# Design review: a nanobody against Endonuclease YhcR

Target, Endonuclease YhcR from Flavobacteriales (possibly one domain of it): MKQLNVIGQTISKTHLKIEKYNDGDGIFVKNLITNEVIEIRFYGIDAPELTPCKKLKQDELETSVSGRLLIELGYKSLEFLKTLAQINDPVTLIQERDNTKDKYGRTLGYLILKDGRIINEEMIKFGFAKAYNKIHCNQLPLYQELNLKAKSEGLGLYSYVKNF
Starting binder, a nanobody, numbered sequentially along the chain: EVQLVESGGGLVQAGGSLRLSCAASGSISNALMMGWYRQAPGKQRVVVASILASGITFYSNSVKGRFTISRDNAKNTVYLQMNSLKPEDTAVYYCWLVSTSGRRYWGQGTQVTVSS

No binding was measured for this document; the structures and the outcomes alike are computed.

## 1. Leucine 32 to threonine

Once the leucine 32 to threonine mutant was considered, binding to the target was expected to stay about level with the baseline, here the starting design. The binder's Leu32, in CDR1, had packed against the target's Leu84. Thr32 gave up that greasy contact and formed a hydrogen bond to the target's Arg117 instead. One contact was traded for another of a different kind, and the contacts alone do not show why the trade came out even. The baseline kept Leu32.

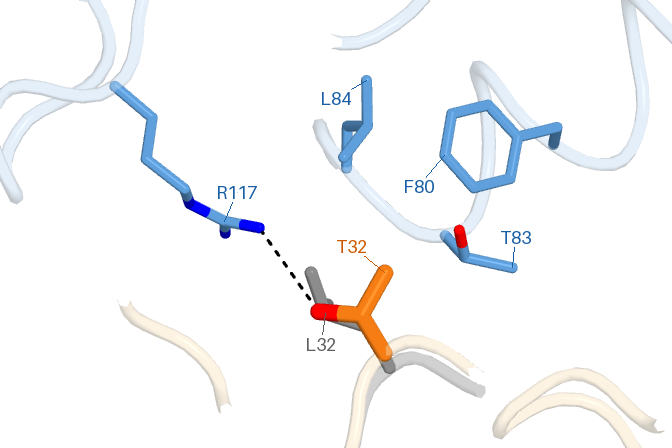
Leucine 32 to threonine, with the old side chain in gray, the new one in orange and target residues, including Leu84 and Arg117, in blue. Only one of the repeated predictions is pictured each time, with dashes for its possible hydrogen bonds; the discussion ignores those that don't recur across predictions.

## 2. Leucine 32 to histidine

Our calculations indicated that changing leucine 32 to histidine strongly disfavored complex formation with the target. The baseline's Leu32 still rested on the target's Leu84, whereas the histidine mutant gave no binding pose that could be trusted, so its contacts cannot be read. Histidine is polar and bulkier than threonine, and that combination may have been harder to fit beside Leu84. The baseline was unchanged.

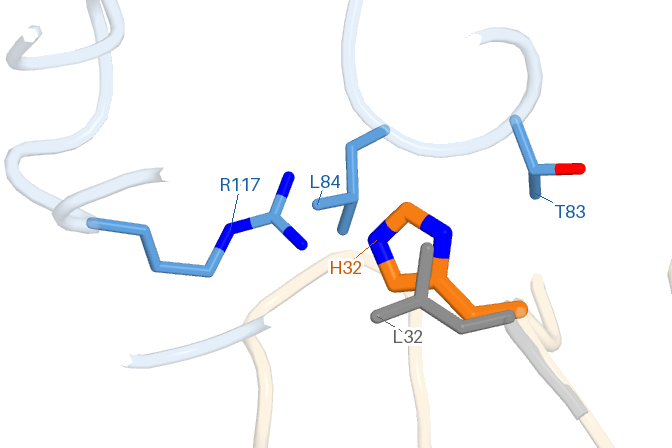
Leucine 32 to histidine, laid onto the earlier design's pose, near target residues Thr83, Leu84 and Arg117.

## 3. Alanine 53 to threonine, tyrosine 59 to leucine, threonine 100 to tryptophan, glycine 102 to glutamine

Here the combination of alanine 53 to threonine, tyrosine 59 to leucine, threonine 100 to tryptophan and glycine 102 to glutamine was predicted to lower binding by a large margin. In the baseline, all four binder residues made only light contact. In CDR2, Ala53 sat near the target's Thr83, and Tyr59 near Ser159 and Tyr160. In CDR3, Thr100 lay by Asp115 and Arg117, and Gly102 by Arg117, Glu122, Lys125 and Phe126. The mutant's placement on the target was too uncertain to interpret. The added bulk at 100 and 102 may have crowded CDR3, but the four changes were never separated. The baseline stood.

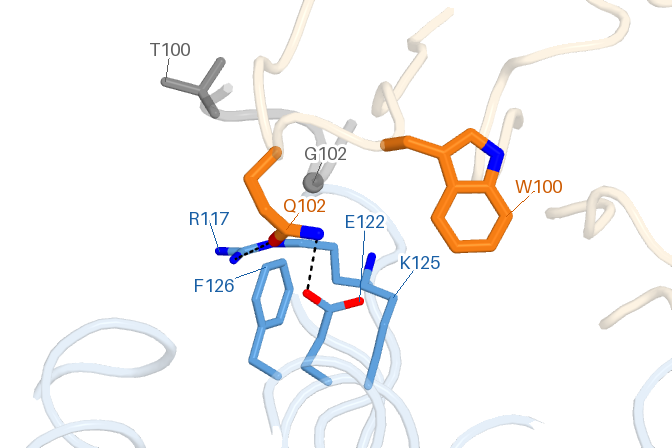
Glycine 102 to glutamine and threonine 100 to tryptophan, near target residues Arg117, Glu122, Lys125 and Phe126.

## 4. Arginine 104 to glutamate

Once the arginine 104 to glutamate mutant was considered, binding was expected to increase greatly relative to the baseline. Arg104, in CDR3, had formed a salt bridge with the target's Glu153. Glu104 lost it and made only slight contact with the target's Lys125 and Phe126, while the binder's Trp96 gained packing against Phe126. A negative charge near Lys125 may be favorable, yet with a salt bridge lost, the contacts do not fully explain so large a gain. This mutant became the baseline, carrying Glu104 forward.

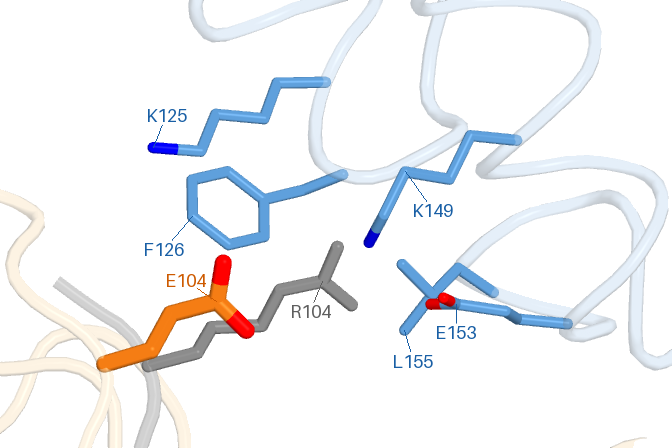
Arginine 104 to glutamate, near target residues Lys125, Phe126 and Glu153.

## 5. Glycine 102 to leucine

Our calculations indicated that changing glycine 102 to leucine strongly disfavored complex formation with the target. Gly102, in CDR3, had no side chain to offer and only grazed the target's Arg117, Glu122, Lys125 and Phe126. With Leu102, the model no longer settled on a reliable pose. Three of those four neighbors are charged, so a bulky, greasy side chain was probably a poor match for them. The baseline kept Gly102.

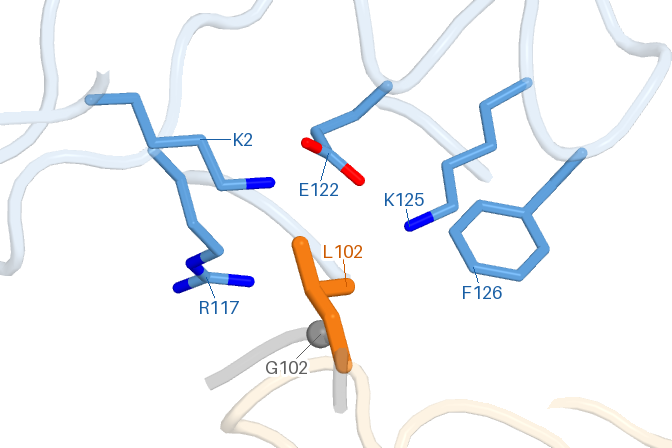
Glycine 102 to leucine, near target residues Arg117, Glu122, Lys125 and Phe126.

## 6. Glycine 102 to serine

Here changing glycine 102 to serine was predicted to raise binding clearly. Where Gly102 had made only light contact, Ser102 formed hydrogen bonds to the target's Arg117 and Glu122 and packed against Phe126. The binder's Met33, in CDR1, also gained packing against Phe80 and Phe126. A small polar side chain probably suited this charged corner, since it could hydrogen-bond without adding much bulk. The mutant became the new baseline, with Ser102 and Glu104 both in place.

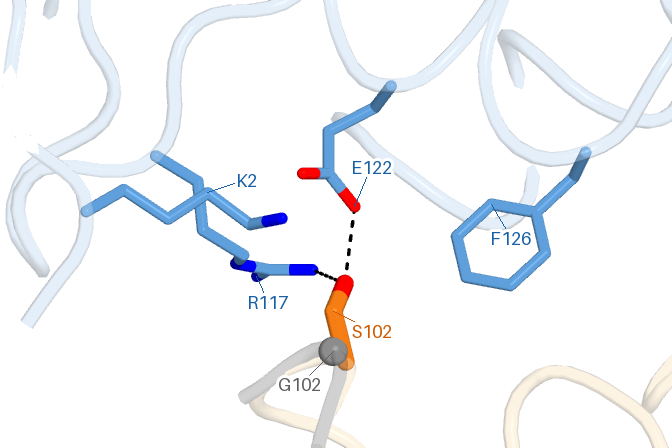
Glycine 102 to serine, near target residues Arg117, Glu122 and Phe126.

## 7. Leucine 52 to alanine

Once the leucine 52 to alanine mutant was considered, binding was expected to fall far below the baseline. Leu52, in CDR2, had packed against the target's Phe80. Ala52 left the model without a dependable pose, so no replacement contacts can be described. Alanine is hydrophobic too but much smaller, and the likeliest loss is the bulk that had covered the aromatic ring. The baseline kept Leu52.

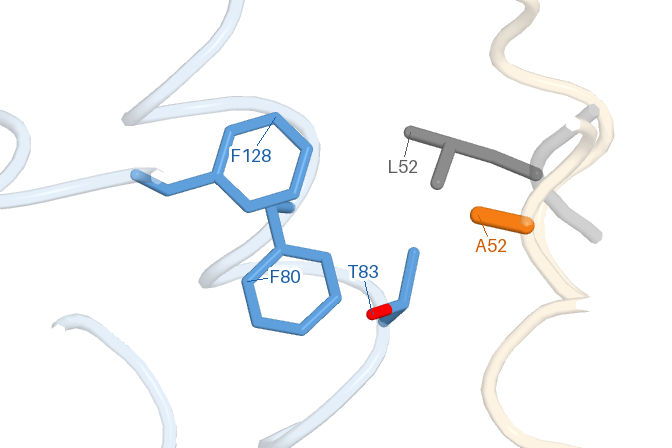
Leucine 52 to alanine, near target residues Phe80, Thr83 and Phe128.

## 8. Leucine 32 to isoleucine, serine 54 to asparagine, serine 101 to aspartate, serine 102 to glycine

Our calculations indicated that the combination of leucine 32 to isoleucine, serine 54 to asparagine, serine 101 to aspartate and serine 102 to glycine strongly disfavored complex formation with the target. Ile32 packed against the target's Phe80, where Leu32 had used Leu84. Asn54, in CDR2, gained a hydrogen bond to Glu79, where Ser54 had only brushed Thr83. Residue 101, in CDR3, stayed in light contact with Asp115 and Arg117. Gly102 lost Ser102's hydrogen bonds to Arg117 and Glu122 and its packing against Phe126, and Met33 also came away from Phe126. Losing Ser102's contacts probably contributed, but the group does not show how much. The baseline was retained.

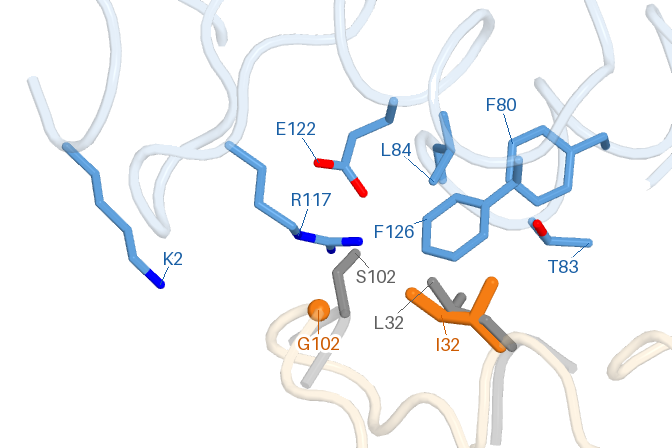
Serine 102 to glycine and leucine 32 to isoleucine, near target residues Phe80, Leu84, Arg117, Glu122 and Phe126.

## 9. Threonine 100 to proline

Here changing threonine 100 to proline was predicted to keep binding about steady. In the baseline, Thr100 in CDR3 reached the target's Arg117 through a hydrogen bond from its backbone, not its side chain. Pro100 kept that same backbone bond. Because the contact did not depend on the side chain, replacing the side chain probably mattered little. The baseline kept Thr100.

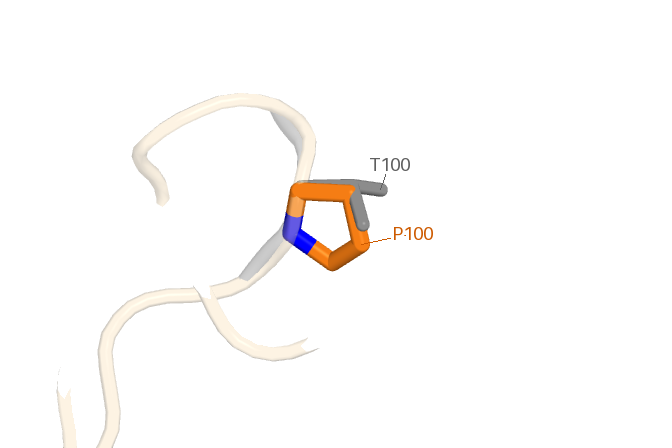
Threonine 100 to proline, with no target residue close enough to be drawn.

## 10. Leucine 32 to methionine, serine 101 to arginine, serine 102 to glycine, glutamate 104 to tyrosine

Once the mutant combining leucine 32 to methionine, serine 101 to arginine, serine 102 to glycine and glutamate 104 to tyrosine was considered, binding was expected to drop far below the baseline. Before the changes, Leu32 packed against the target's Leu84, Ser101 sat lightly beside Asp115 and Arg117, Ser102 held Arg117, Glu122 and Phe126, and Glu104 lay near Lys125. Afterward, no pose was reliable enough to compare. The mutant removed both Ser102 and Glu104, each of which had arrived with a predicted gain, and that may be part of the reason. The four effects cannot be divided, and the baseline stayed put.

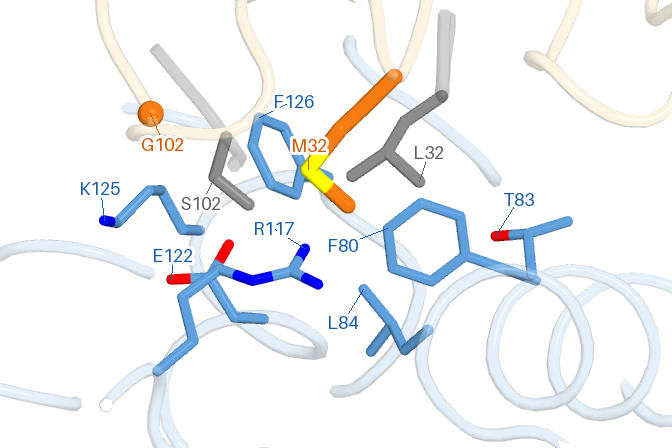
Leucine 32 to methionine and serine 102 to glycine, near target residues Leu84, Arg117, Glu122, Lys125 and Phe126.

## 11. Leucine 32 to glutamine

Our calculations indicated that changing leucine 32 to glutamine strongly disfavored complex formation with the target. Leu32's packing against the target's Leu84 was replaced by a hydrogen bond to Arg117. Thr32 had shown the same exchange on the starting design and held level, so the hydrogen bond cannot by itself predict the result. Glutamine is the larger polar residue, and, as with histidine, its size may have made it harder to accommodate. The baseline kept Leu32.

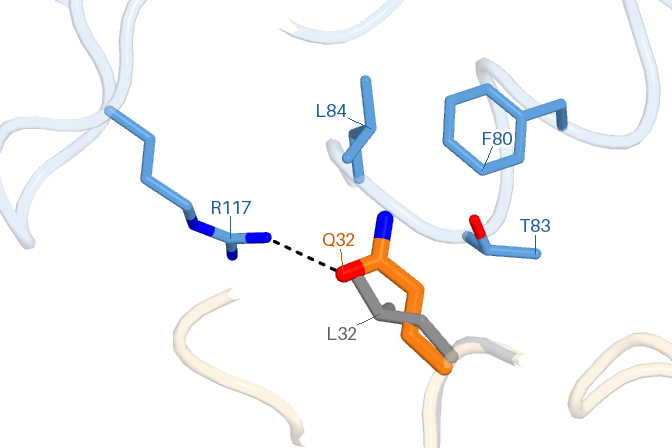
Leucine 32 to glutamine, near target residues Leu84 and Arg117.

## 12. Tryptophan 96 to serine

Here changing tryptophan 96 to serine was predicted to lower binding by a large margin. Trp96, in CDR3, had packed against the target's Phe126 and Leu155. With Ser96, the predicted complex lost its definition and no new contacts could be assigned. A small polar side chain cannot replace the broad aromatic surface of tryptophan against two hydrophobic residues, which probably accounts for much of the loss. The baseline kept Trp96.

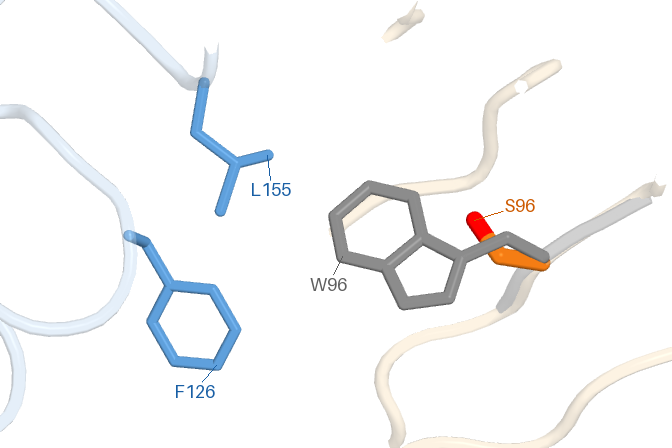
Tryptophan 96 to serine, laid onto the earlier design's pose, near target residues Phe126 and Leu155.

## 13. Threonine 100 to aspartate

Once the threonine 100 to aspartate mutant was considered, binding was expected to stay about level with the baseline. Asp100 kept the backbone hydrogen bond to the target's Arg117, just as Pro100 had. The binder's Leu32 also picked up packing against Thr83, with no clear benefit. The result again suggested that the backbone, more than the side chain, matters at position 100. Thr100 remained in the baseline.

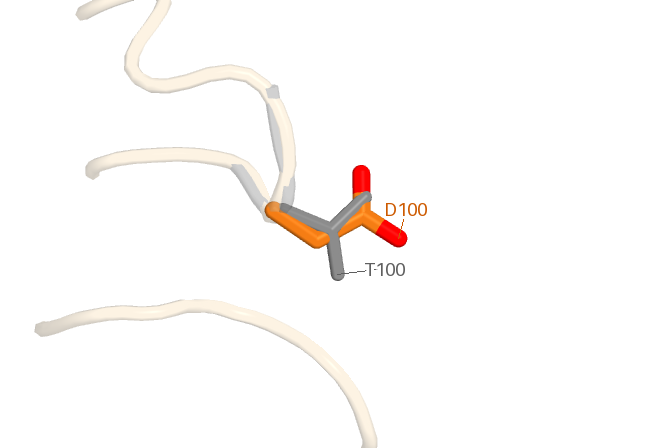
Threonine 100 to aspartate, with no target residue close enough to be drawn.

## 14. Methionine 33 to proline, leucine 52 to valine, serine 54 to asparagine, tyrosine 59 to serine

Our calculations indicated that the combination of methionine 33 to proline, leucine 52 to valine, serine 54 to asparagine and tyrosine 59 to serine strongly disfavored complex formation with the target. In the baseline, Met33 packed against the target's Phe80, Phe126 and Phe128, and Leu52 against Phe80. Ser54 and Tyr59 made only slight contact, with Thr83 and Ser159 respectively. The mutant's pose could not be trusted. Smaller side chains at 33 and 52 may have covered the phenylalanines less well, though no single change can be blamed. The baseline held.

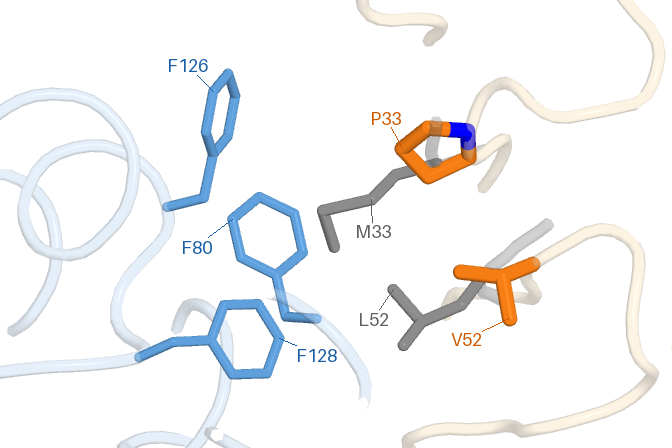
Methionine 33 to proline and leucine 52 to valine, laid onto the earlier design's pose, near target residues Phe80, Phe126 and Phe128.

## 15. Methionine 34 to valine, phenylalanine 58 to leucine, tyrosine 59 to histidine, threonine 100 to proline

Here the combination of methionine 34 to valine, phenylalanine 58 to leucine, tyrosine 59 to histidine and threonine 100 to proline was predicted to raise binding clearly. Residue 34, in CDR1, had no steady contact with the target before or after. In CDR2, Phe58 had packed against the target's Lys76, Phe128, Gly156 and Tyr160; Leu58 kept all but Phe128. His59 stayed in light contact with Ser159 and Tyr160, and Pro100 kept the backbone bond to Arg117. Elsewhere, Leu52 gained packing against Phe128, and Leu32 and Ala53 against Thr83. The smaller Leu58 may have left room for Leu52 at Phe128, but the gain belongs to the group. All four changes entered the baseline.

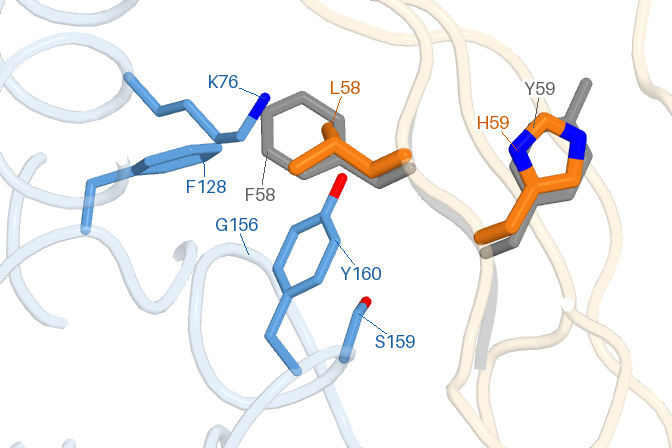
Phenylalanine 58 to leucine and tyrosine 59 to histidine, near target residues Lys76, Phe128, Gly156, Ser159 and Tyr160.

## 16. Leucine 58 to aspartate

Once the leucine 58 to aspartate mutant was considered, binding was expected to decrease clearly relative to the baseline. Asp58 formed a salt bridge with the target's Lys76 and a hydrogen bond to Tyr160, and still packed against Tyr160. It lost Leu58's packing against Gly156, while the binder's Asn61 lost its backbone pairing with Ser159 and its packing against Tyr160. The new polar contacts probably did not repay those losses. The baseline kept Leu58.

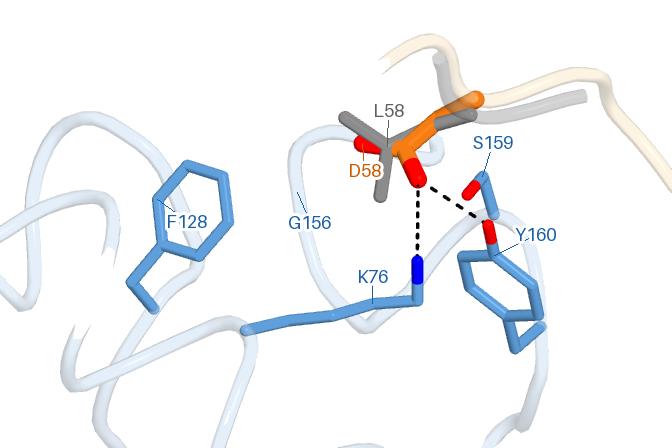
Leucine 58 to aspartate, near target residues Lys76, Gly156, Ser159 and Tyr160.

## Final design and what this target wants

The best design overall was the mutant from trial 15, predicted to bind far better than the start. It carried Val34, Leu58, His59, Pro100, Ser102 and Glu104.

Final binder: EVQLVESGGGLVQAGGSLRLSCAASGSISNALMVGWYRQAPGKQRVVVASILASGITLHSNSVKGRFTISRDNAKNTVYLQMNSLKPEDTAVYYCWLVSPSSREYWGQGTQVTVSS

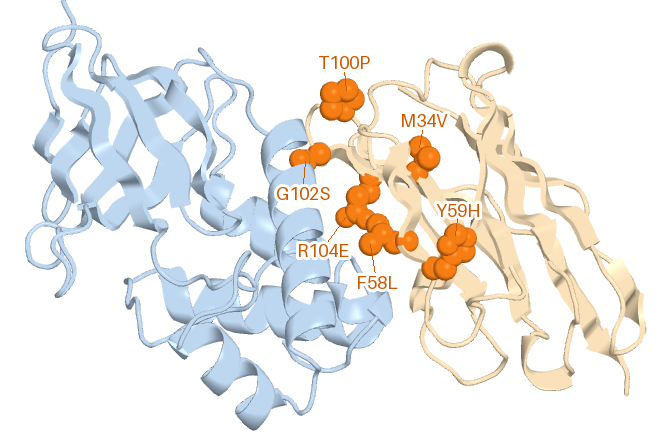
The whole final complex, with the target in pale blue, the binder in pale orange and the side chains that differ from the start as orange spheres.

The predictions favor a hydrophobic center built on the target's Phe80, Phe126, Phe128 and Leu155. Position 96 needs a large aromatic side chain, and position 52 needs leucine's bulk; cutting either down to a small residue was predicted to be very costly. Met33 touches all three phenylalanines and looks worth keeping, although it was changed only within a group. Val98 also packs against Phe126 but was never tested.

At position 32, leucine is the safest choice. Threonine came out level on the starting design, histidine and glutamine fared far worse, and isoleucine and methionine appeared only in losing groups. At position 58, leucine is favored over aspartate, despite aspartate's salt bridge to Lys76; its advantage over phenylalanine is less certain because that change came with three others.

The charged corner around Arg117 and Glu122 favors a small polar side chain at position 102. Serine improved on glycine, while leucine was strongly disfavored. Position 100 tolerates threonine, proline or aspartate, provided its backbone still bonds to Arg117. At position 104, glutamate is strongly favored over arginine, for reasons the contacts only partly explain.

The framework also contributes: Tyr37 and Val47 hold Glu153, Gln44 reaches Ser152, and Asn61 bonds to Ser159 and Tyr160. None of these was varied, so keeping them is the cautious choice. The main things to avoid are shrinking the hydrophobic center, putting greasy bulk at 102, and assuming that a new salt bridge or hydrogen bond will pay for lost packing.